The target is a protein containing a 2Fe-2S ferredoxin-type domain. The site spans strand residues V23, I25, D26, G29, H31, F69, T116, T118 and L119, helical residues P72 and Q73, and loop residues R27, D28, D71, D96, A98, R99, P121 and E122.

Target sequence: MTDIRRADVLDPEAPDTADPRIVVIDRDGEHHRLDWEPDQSLMEVLRDNGLPILASCGGTASCATCHVFLDPQVTAELGERSEDEQELLEETESFDTARSRLSCQVERSTALDGITVTLAPEE

The binder is a 120-residue nanobody, numbered sequentially rather than by an antibody scheme.

Starting sequence: EVQLVESGGGLVQAGGSLRLSCAASGFTVSTYPMYWYRQAPGKEREWVAAIYLSDTTSYADSVKGRFTISRDNSKNTVYLQMNSLKPEDTAVYYCNVDALDDSGRLRDYWGQGTQVTVSS

Folding the sequences together gives this model.
């Protein structure tokens, strides 16, 4: 019992280099640190934690109400957006080729551990 | 009112270094992710570097190991240290943030850009 590490004692102002939780910046500029479970899409994480994400089409990529911004390096690693996703995003005023995704189209993977997600402006 | 003003661009020989600055007003640089983009003549704007609230950073593959993004919260300023510059780095460099406007809505803001020219 003498080798007790306080692995979960974190400086609240410093990053946890092993922390897989995501940080979400909502449209009011508030920061939320959320757990992302293996069986949730990113849209489901946001919705289930009470964030104001409108999934008007229910996650079918038929609308752009779940638009978020992701880290550009991660976005490139996720691969190309589908033609439907691309067309919906291109119609938004806030579309950014480097960062934009529909959160309903983003499944959990280790590449997404620790990322920051920003909710795109309402349109 | 949110404003971003880039500076520090110029003409430099290949292999040289420059430090770009992005002075921010209307918000606190530590409360939002901050980005550098660049646009070369006739090309689309491309992402270069990001810094997040945790000071975690990320970089485009083309600049990784040569460029370093940082911020100084006391000066409300974000920097891009560019080392080992190549002619391919020639571009206008832009600072970017998504921050609240005066009405409390998140908006996308860009600076005016600063020209970096790397001669061979």
């Amino acid at each position: 019992m003498t080798d007790i590490r306080r692995a979960d004692v974190l400086d609240p102002e410093a990053p946890d280099t092993a922390d897989p939780r995501i940080v979400v910046i909502d449209r009011d500029g508030e920061h939320h640190r959320l757990d992302w479970e293996p069986d949730q899409s990113l849209m489901e994480v946001l919705r289930d934690n009470g964030l104001p994400i409108l999934a008007s089409c229910g996650g079918t990529a038929s609308c752009a109400t779940c638009h978020v911004f992701l880290d550009p390096q991660v976005t490139a690693e996720l691969g190309e957006r589908s033609e439907d996703e691309q067309e919906l995003l291109e119609e938004t005023e806030s579309f950014d080729t480097a960062r934009s995704r529909l959160s309903c189209q983003v499944e959990r993977s280790t590449a997404l551990d620790g990322i920051t997600v920003t909710l795109a402006p309402e349109e | 009112e949110v404003q971003l003003v880039e500076s520090g661009g110029g003409l430099v020989q290949a292999g040289g270094s420059l430090r770009l600055s992005c002075a921010a007003s209307g918000f606190t640089v530590s409360t939002y992710p901050m980005y550098w983009y660049r646009q070369a003549p006739g090309k689309e704007r491309e992402w270069v570097a990001a810094i997040y609230l945790s000071d975690t950073t990320s970089y485009a593959d083309s600049v990784k190991g040569r460029f370093t993004i940082s911020r100084d919260n006391s000066k409300n300023t974000v920097y891009l240290q560019m080392n080992s510059l190549k002619p391919e780095d020639t571009a206008v460099y832009y600072c970017n943030v998504d921050a609240l406007d005066d009405s409390g809505r998140l908006r996308d803001y860009w600076g005016q850009g600063t020209q970096v020219t790397v001669s061979s």

All structures and effects on binding here are computed, not measured. Each design is compared with the reference, the best design so far. Replacements are always in the binder.

Design 1 makes L106->I in CDR3, where the leucine grazes target R27, T118, L119 and P121. Is the variant predicted to bind more strongly than the reference, or more weakly?

Result: Neither; predicted binding is about equal, and the reference stays. Isoleucine rests against target R27. The two side chains share size and hydrophobicity, which probably makes them interchangeable here.

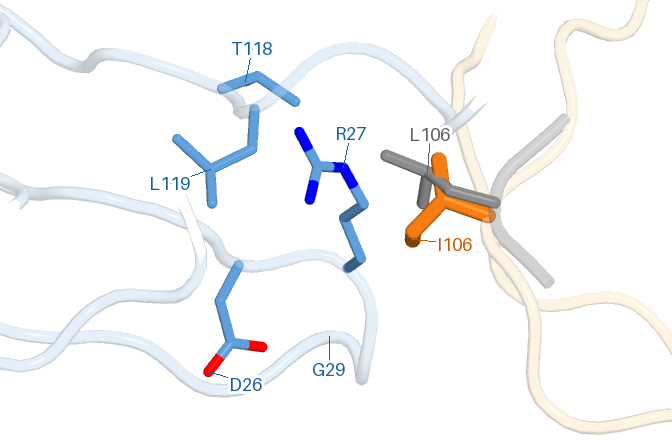
L106->I near target R27, T118 and L119, with the old side chain gray, the new one orange and target residues blue. The close-ups each come from a single predicted structure, whose polar contacts are dashed; some don't hold up in repeat predictions, and the text doesn't count them.

Design 2 combines Y35->D in CDR1 with N96->W in CDR3. The tyrosine lies against target P72 and R99, while the asparagine only brushes R99. Would the pair hurt binding?

Result: Yes, it is predicted to hurt badly, leaving no reliable binding arrangement. Losing the tyrosine ring or crowding in a tryptophan could each be responsible.

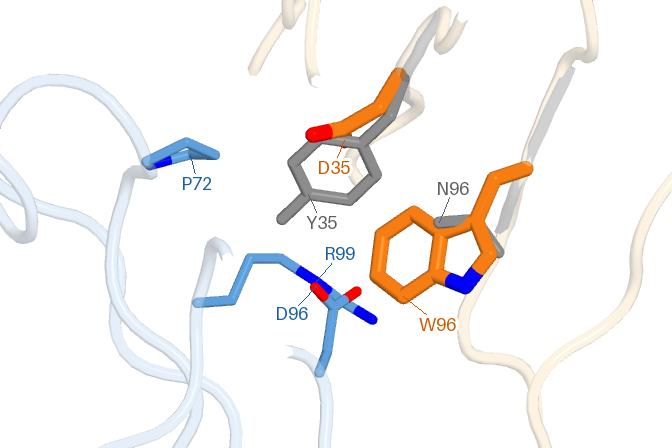
Y35->D and N96->W, overlaid on the reference pose, with target P72, D96 and R99.

Design 3 pairs Y35->Q with Y52->V. Besides Y35's contacts with target P72 and R99, this puts at stake CDR2's Y52, which hydrogen-bonds to target D71 and leans on D71 and T116. Is binding better afterward, or not?

Result: Not. It is predicted to be far worse, and the binder cannot be placed with confidence. Both replacements remove an aromatic ring, plausibly costing packing surface, but their shares cannot be separated.

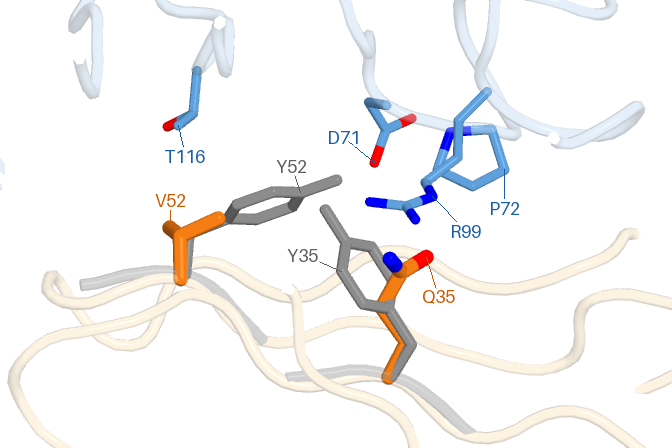
Y52->V and Y35->Q, overlaid on the reference pose, with target D71, P72, R99 and T116.

Design 4 makes Y59->H in CDR2 and L106->G. Both original residues touch the target lightly, Y59 at Q73 and L106 around R27, T118, L119 and P121. Does this give a stronger binder or a weaker one?

Result: A much weaker one by prediction, with no dependable pose. Such light contacts hardly explain the loss. Glycine may loosen CDR3, though this pair does not isolate it.

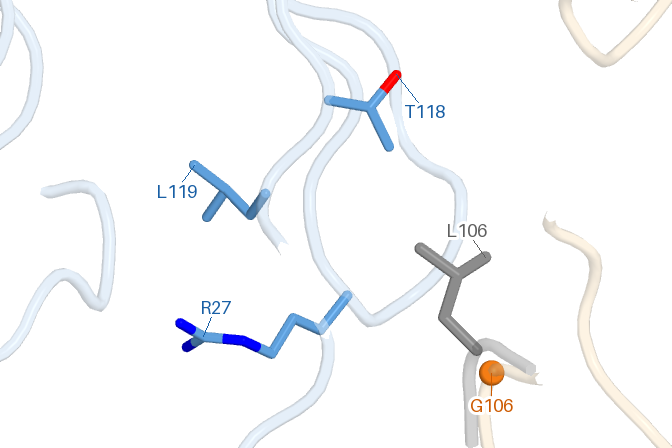
L106->G, overlaid on the reference pose, with target R27, T118 and L119.

Design 5 makes Y35->K alone, replacing the ring that sits on target P72 and R99. Would that hurt how the binder sticks?

Result: Yes, severely in the prediction, and the pose becomes uncertain. Lysine brings positive charge near the target's arginine, but the designs with aspartate and glutamine here also fare badly. The likelier common cause is loss of a flat ring suited to stacking on proline and arginine.

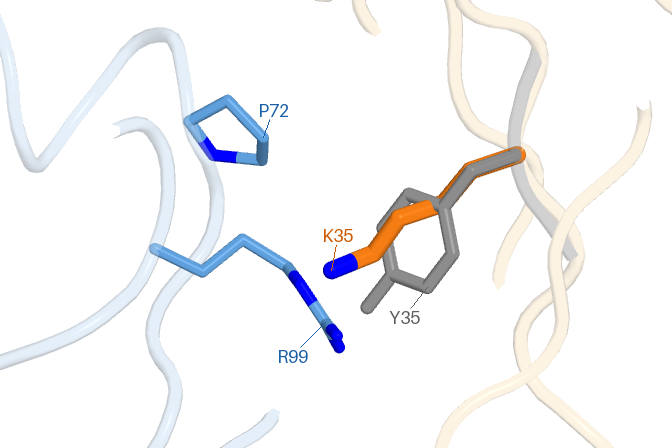
Y35->K, overlaid on the reference pose, with target P72 and R99.

Design 6 combines T57->I in CDR2 with D98->L in CDR3. T57 has no consistent target contact, while D98 forms a salt bridge with target R99. Does binding improve, or not?

Result: It does, by a large predicted margin, and this becomes the reference. L98 packs against target F69 and P121, while I57 still makes no lasting contact. New hydrogen bonds join the binder's Y59 backbone to target Q73, its N96 to target R99, and its L106 backbone to the backbone of target R27. Those from binder Y37 to target R99 and binder Y52 to target D71 disappear. Covering a nonpolar patch plausibly outweighs the salt bridge, although this design alone cannot assign the credit.

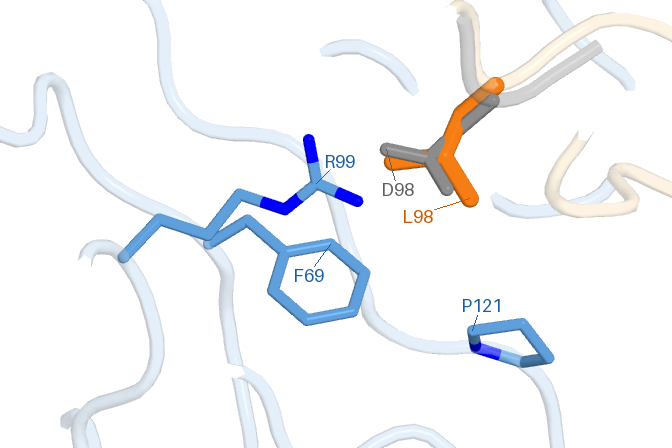
D98->L with target F69, R99 and P121.

Design 7 makes L98->Y and R105->H, both in CDR3. The leucine covers target F69 and P121, and the arginine skims target R27 and D28. Is this binder stronger or weaker than the reference?

Result: Weaker, as modelled, so neither replacement is kept. Y98 still reaches target F69 and P121, but H105 has no regular contact, and the backbone bond between binder L106 and target R27 is lost. Either replacement might shift the loop.

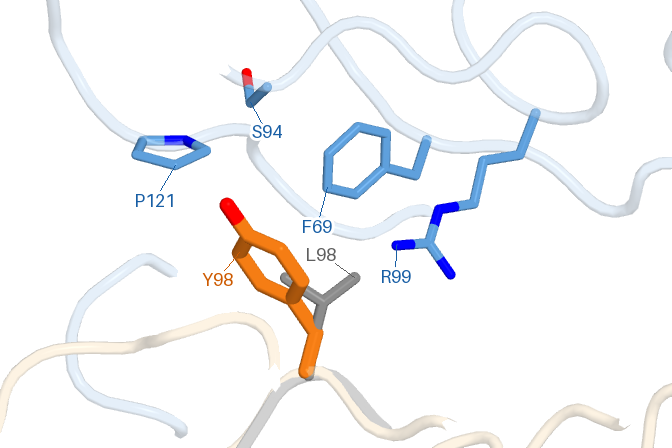
L98->Y with target F69, S94, R99 and P121.

Design 8 makes Y52->R, replacing the ring that rests on target D71 and T116. Would binding suffer?

Result: Yes, the predicted loss is large, and no convincing pose emerges. Arginine could in principle pair with the target's aspartate, but the position appears to need a ring's compact, flat surface more than a complementary charge.

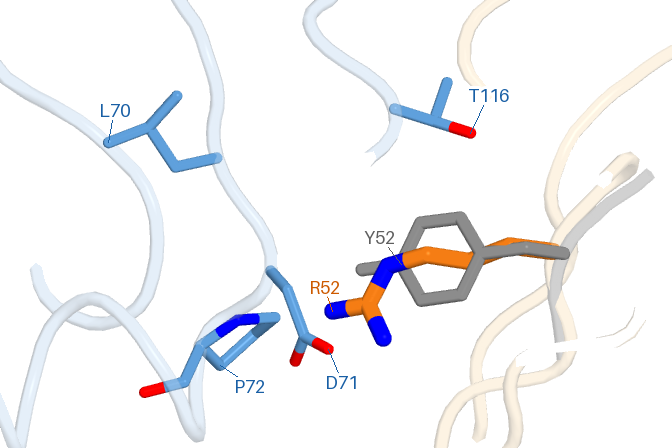
Y52->R, overlaid on the reference pose, with target L70, D71, P72 and T116.

Design 9 makes L98->I, reshaping the side chain that contacts target F69 and P121. Is binding better, or not?

Result: Not better; it is predicted to be essentially unchanged, and leucine stays. Isoleucine keeps target F69 and touches R99 instead of P121. The backbone bond from binder L106 to target R27 goes without evident cost. A medium aliphatic side chain against F69 seems to matter more than its exact branching.

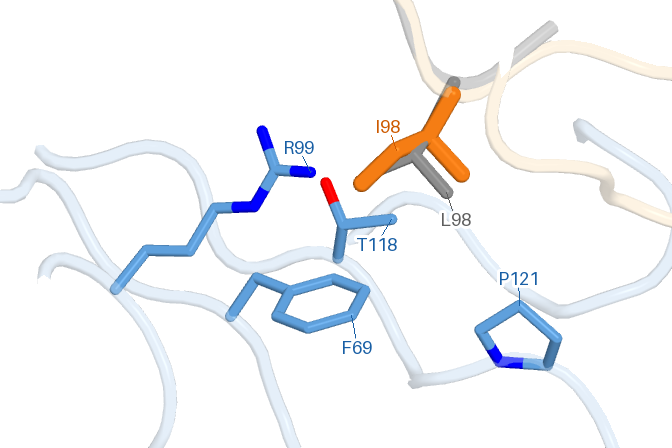
L98->I with target F69, R99, T118 and P121.

Design 10 combines S58->D in CDR2 with L100->F in CDR3. The serine hydrogen-bonds to target D71 and touches Q73, and the leucine lies against target D28 and G29. Should we expect a stronger binder or a weaker one?

Result: A far weaker one, with no trustworthy predicted arrangement. Aspartate could be repelled by target D71, and phenylalanine could be too bulky beside target D28. Either or both may contribute.

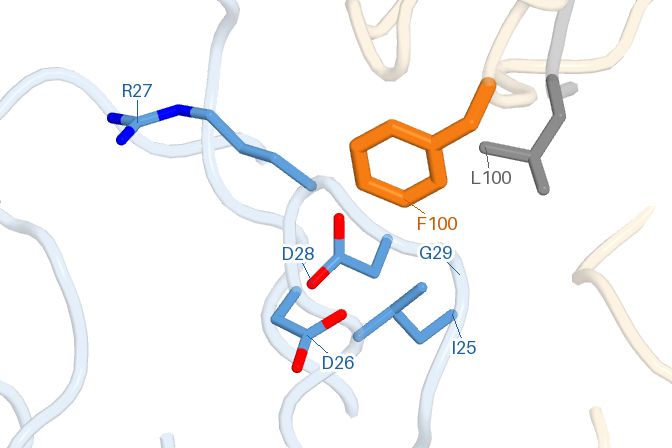
L100->F with target I25, D26, R27, D28 and G29.

Design 11 makes L98->D, returning the starting residue to the position facing target F69 and P121 while retaining I57. Would this hurt binding?

Result: Yes, it is predicted to hurt greatly. D98 touches target F69 and regains the salt bridge to R99, and binder Y52 again hydrogen-bonds to target D71. However, the bonds from binder Y59 to target Q73 and binder N96 to target R99 vanish. This reversal isolates position 98: leucine is the main source of design 6's gain, probably because it suits the nonpolar patch better.

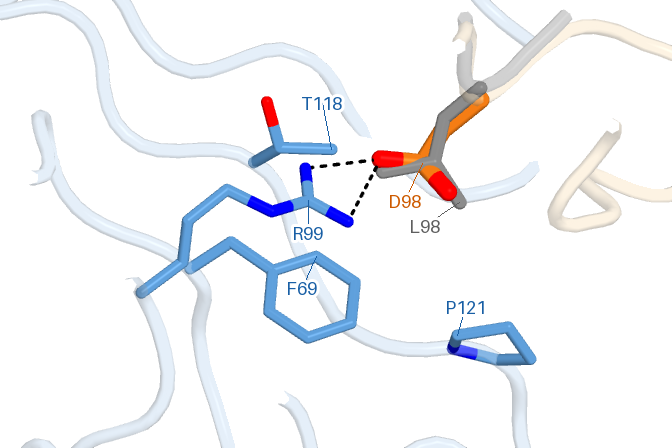
L98->D with target F69, R99, T118 and P121.

Design 12 pairs Y59->F with L98->Q. Y59 hydrogen-bonds through its backbone to target Q73, and L98 sits on target F69 and P121. Is binding improved, or not?

Result: Not. The prediction is much worse. Q98 retains only target F69, F59 scarcely reaches target Q73, and binder Y35 comes off target P72. Hydrogen bonds return from binder Y37 to target R99 and binder Y52 to target D71, without making up the loss. A polar residue at 98 is the likely problem, as in design 11, though F59 may contribute.

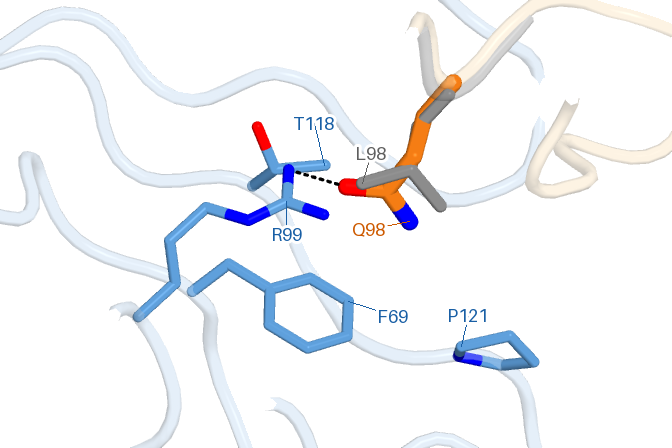
L98->Q with target F69, R99, T118 and P121.

Design 13 makes L100->V, shortening the side chain that meets target D28 and G29. Is the variant a stronger binder or a weaker one?

Result: A stronger one by prediction, and it becomes the reference. Valine touches only target D28, so added contact does not explain the gain. A smaller residue may let CDR3 settle more comfortably, which would also fit the poor showing of the design with phenylalanine here.

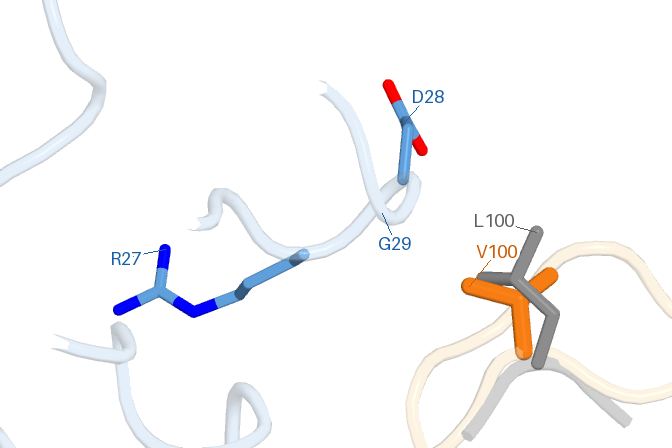
L100->V with target R27, D28 and G29.

Design 14 makes D108->W in CDR3, where the aspartate forms a salt bridge with target R99 in the current reference. Would binding be harmed?

Result: Yes, it is predicted to weaken, so aspartate stays. Tryptophan packs against target F69, D96 and R99 and hydrogen-bonds to the target's S94 backbone. Binder Y37 shifts its packing from target D96 to R99, L98 reaches target T118, and W47 loses target A98. The added surface apparently does not repay the lost charge pairing and the disturbed neighbors.

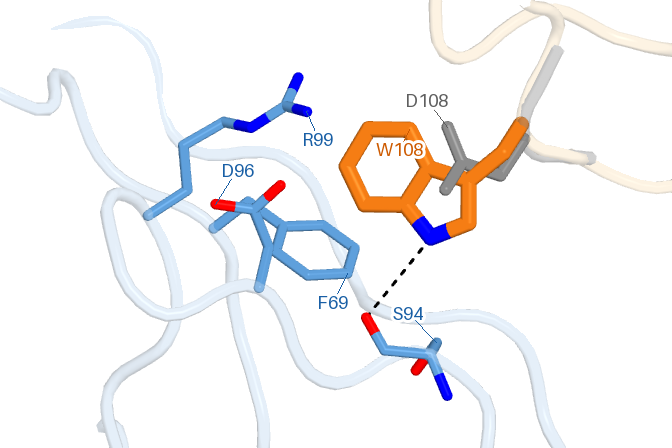
D108->W with target F69, S94, D96 and R99.

Design 15 makes T31->G in CDR1. The threonine's backbone hydrogen-bonds to target H31. Is binding better after this, or not?

Result: Not. Predicted binding is worse, and threonine stays. Glycine preserves the backbone bond, but neighboring binder Y32 loses its contact with target I25. Threonine may help hold CDR1 in a shape that flexible glycine does not maintain.

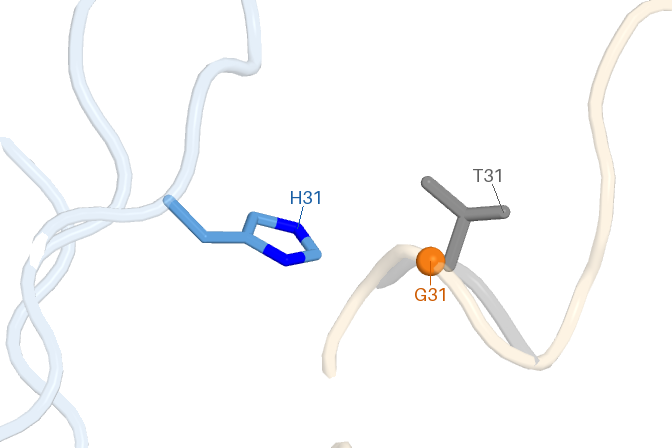
T31->G with target H31.

Design 16 makes Y52->F, removing the hydroxyl from the ring that lies on target D71 and T116. Does that yield a stronger binder or a weaker one?

Result: A stronger one in the model, and it becomes the reference. Phenylalanine keeps the same contacts. The tyrosine was no longer hydrogen-bonding to target D71, so the replacement may remove a poorly satisfied polar group while preserving the ring that valine and arginine lack.

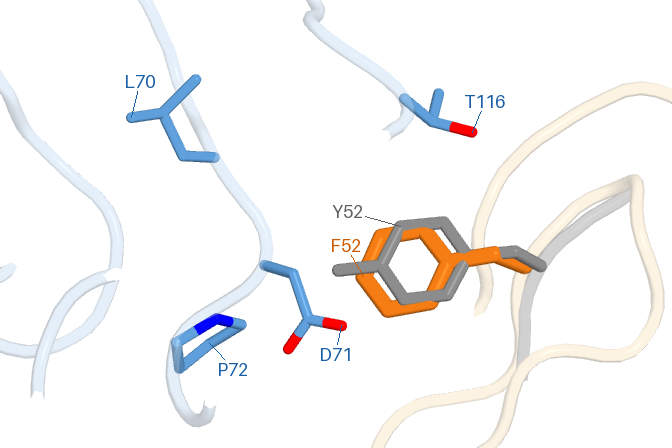
Y52->F with target L70, D71, P72 and T116.

Design 17 combines Y59->H with R105->K. Y59 bonds through its backbone to target Q73, and R105 now forms salt bridges with target D28 and E122. Would the pair hurt binding?

Result: No, it is predicted to have little effect, and the reference stays. H59 keeps the backbone bond, while K105 loses the salt bridges and merely grazes target R27. Those bridges therefore seem to add little. Histidine's tolerance here also points toward L106->G as the trouble in design 4, although the surrounding sequence differs.

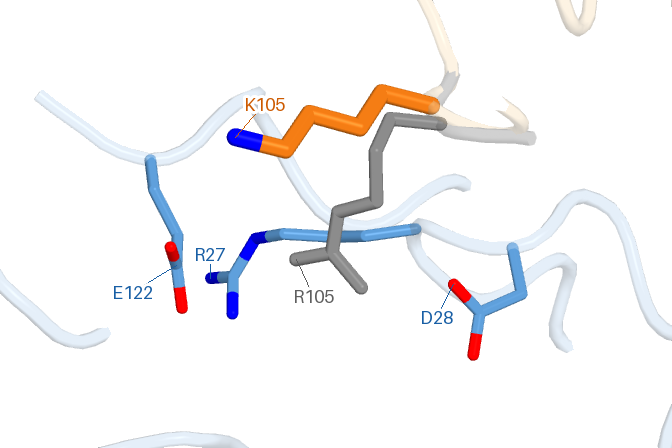
R105->K with target R27, D28 and E122.

The best overall is design 16, which carries Y52->F, T57->I, D98->L and L100->V. It is predicted to bind far better than the starting nanobody, with a confidently modelled interface.

Final sequence: EVQLVESGGGLVQAGGSLRLSCAASGFTVSTYPMYWYRQAPGKEREWVAAIFLSDTISYADSVKGRFTISRDNSKNTVYLQMNSLKPEDTAVYYCNVLAVDDSGRLRDYWGQGTQVTVSS

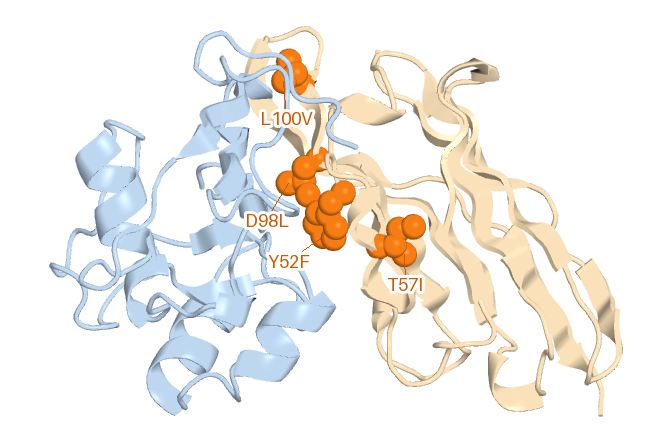
The final complex, with the target pale blue, the binder pale orange and side chains that differ from the start shown as orange spheres.

For this target, the predictions favor nonpolar packing at a few binder positions: leucine or isoleucine at 98 against target F69, tyrosine at 35 against target P72 and R99, and a ring at 52, preferably phenylalanine, against target D71 and T116. Around these, they favor the smaller valine at 100, aspartate at 108 to pair with target R99, and threonine over glycine at 31. Binder Y37, W47, S58 and N96 also contact the target in the best design, though none is tested alone. Positions 59, 105 and 106 appear to tolerate some conservative replacements.

The predictions argue against charged or polar residues at 98, giving up the rings at 35 and 52, and tryptophan at 108. Aspartate at 58, tryptophan at 96, phenylalanine at 100 and glycine at 106 are suspect, but each appears only in a paired replacement. An available salt bridge is not reason enough to choose a charge: near target R99, the models prefer aspartate at binder position 108 but leucine at 98, where the side chain also faces target F69 and P121.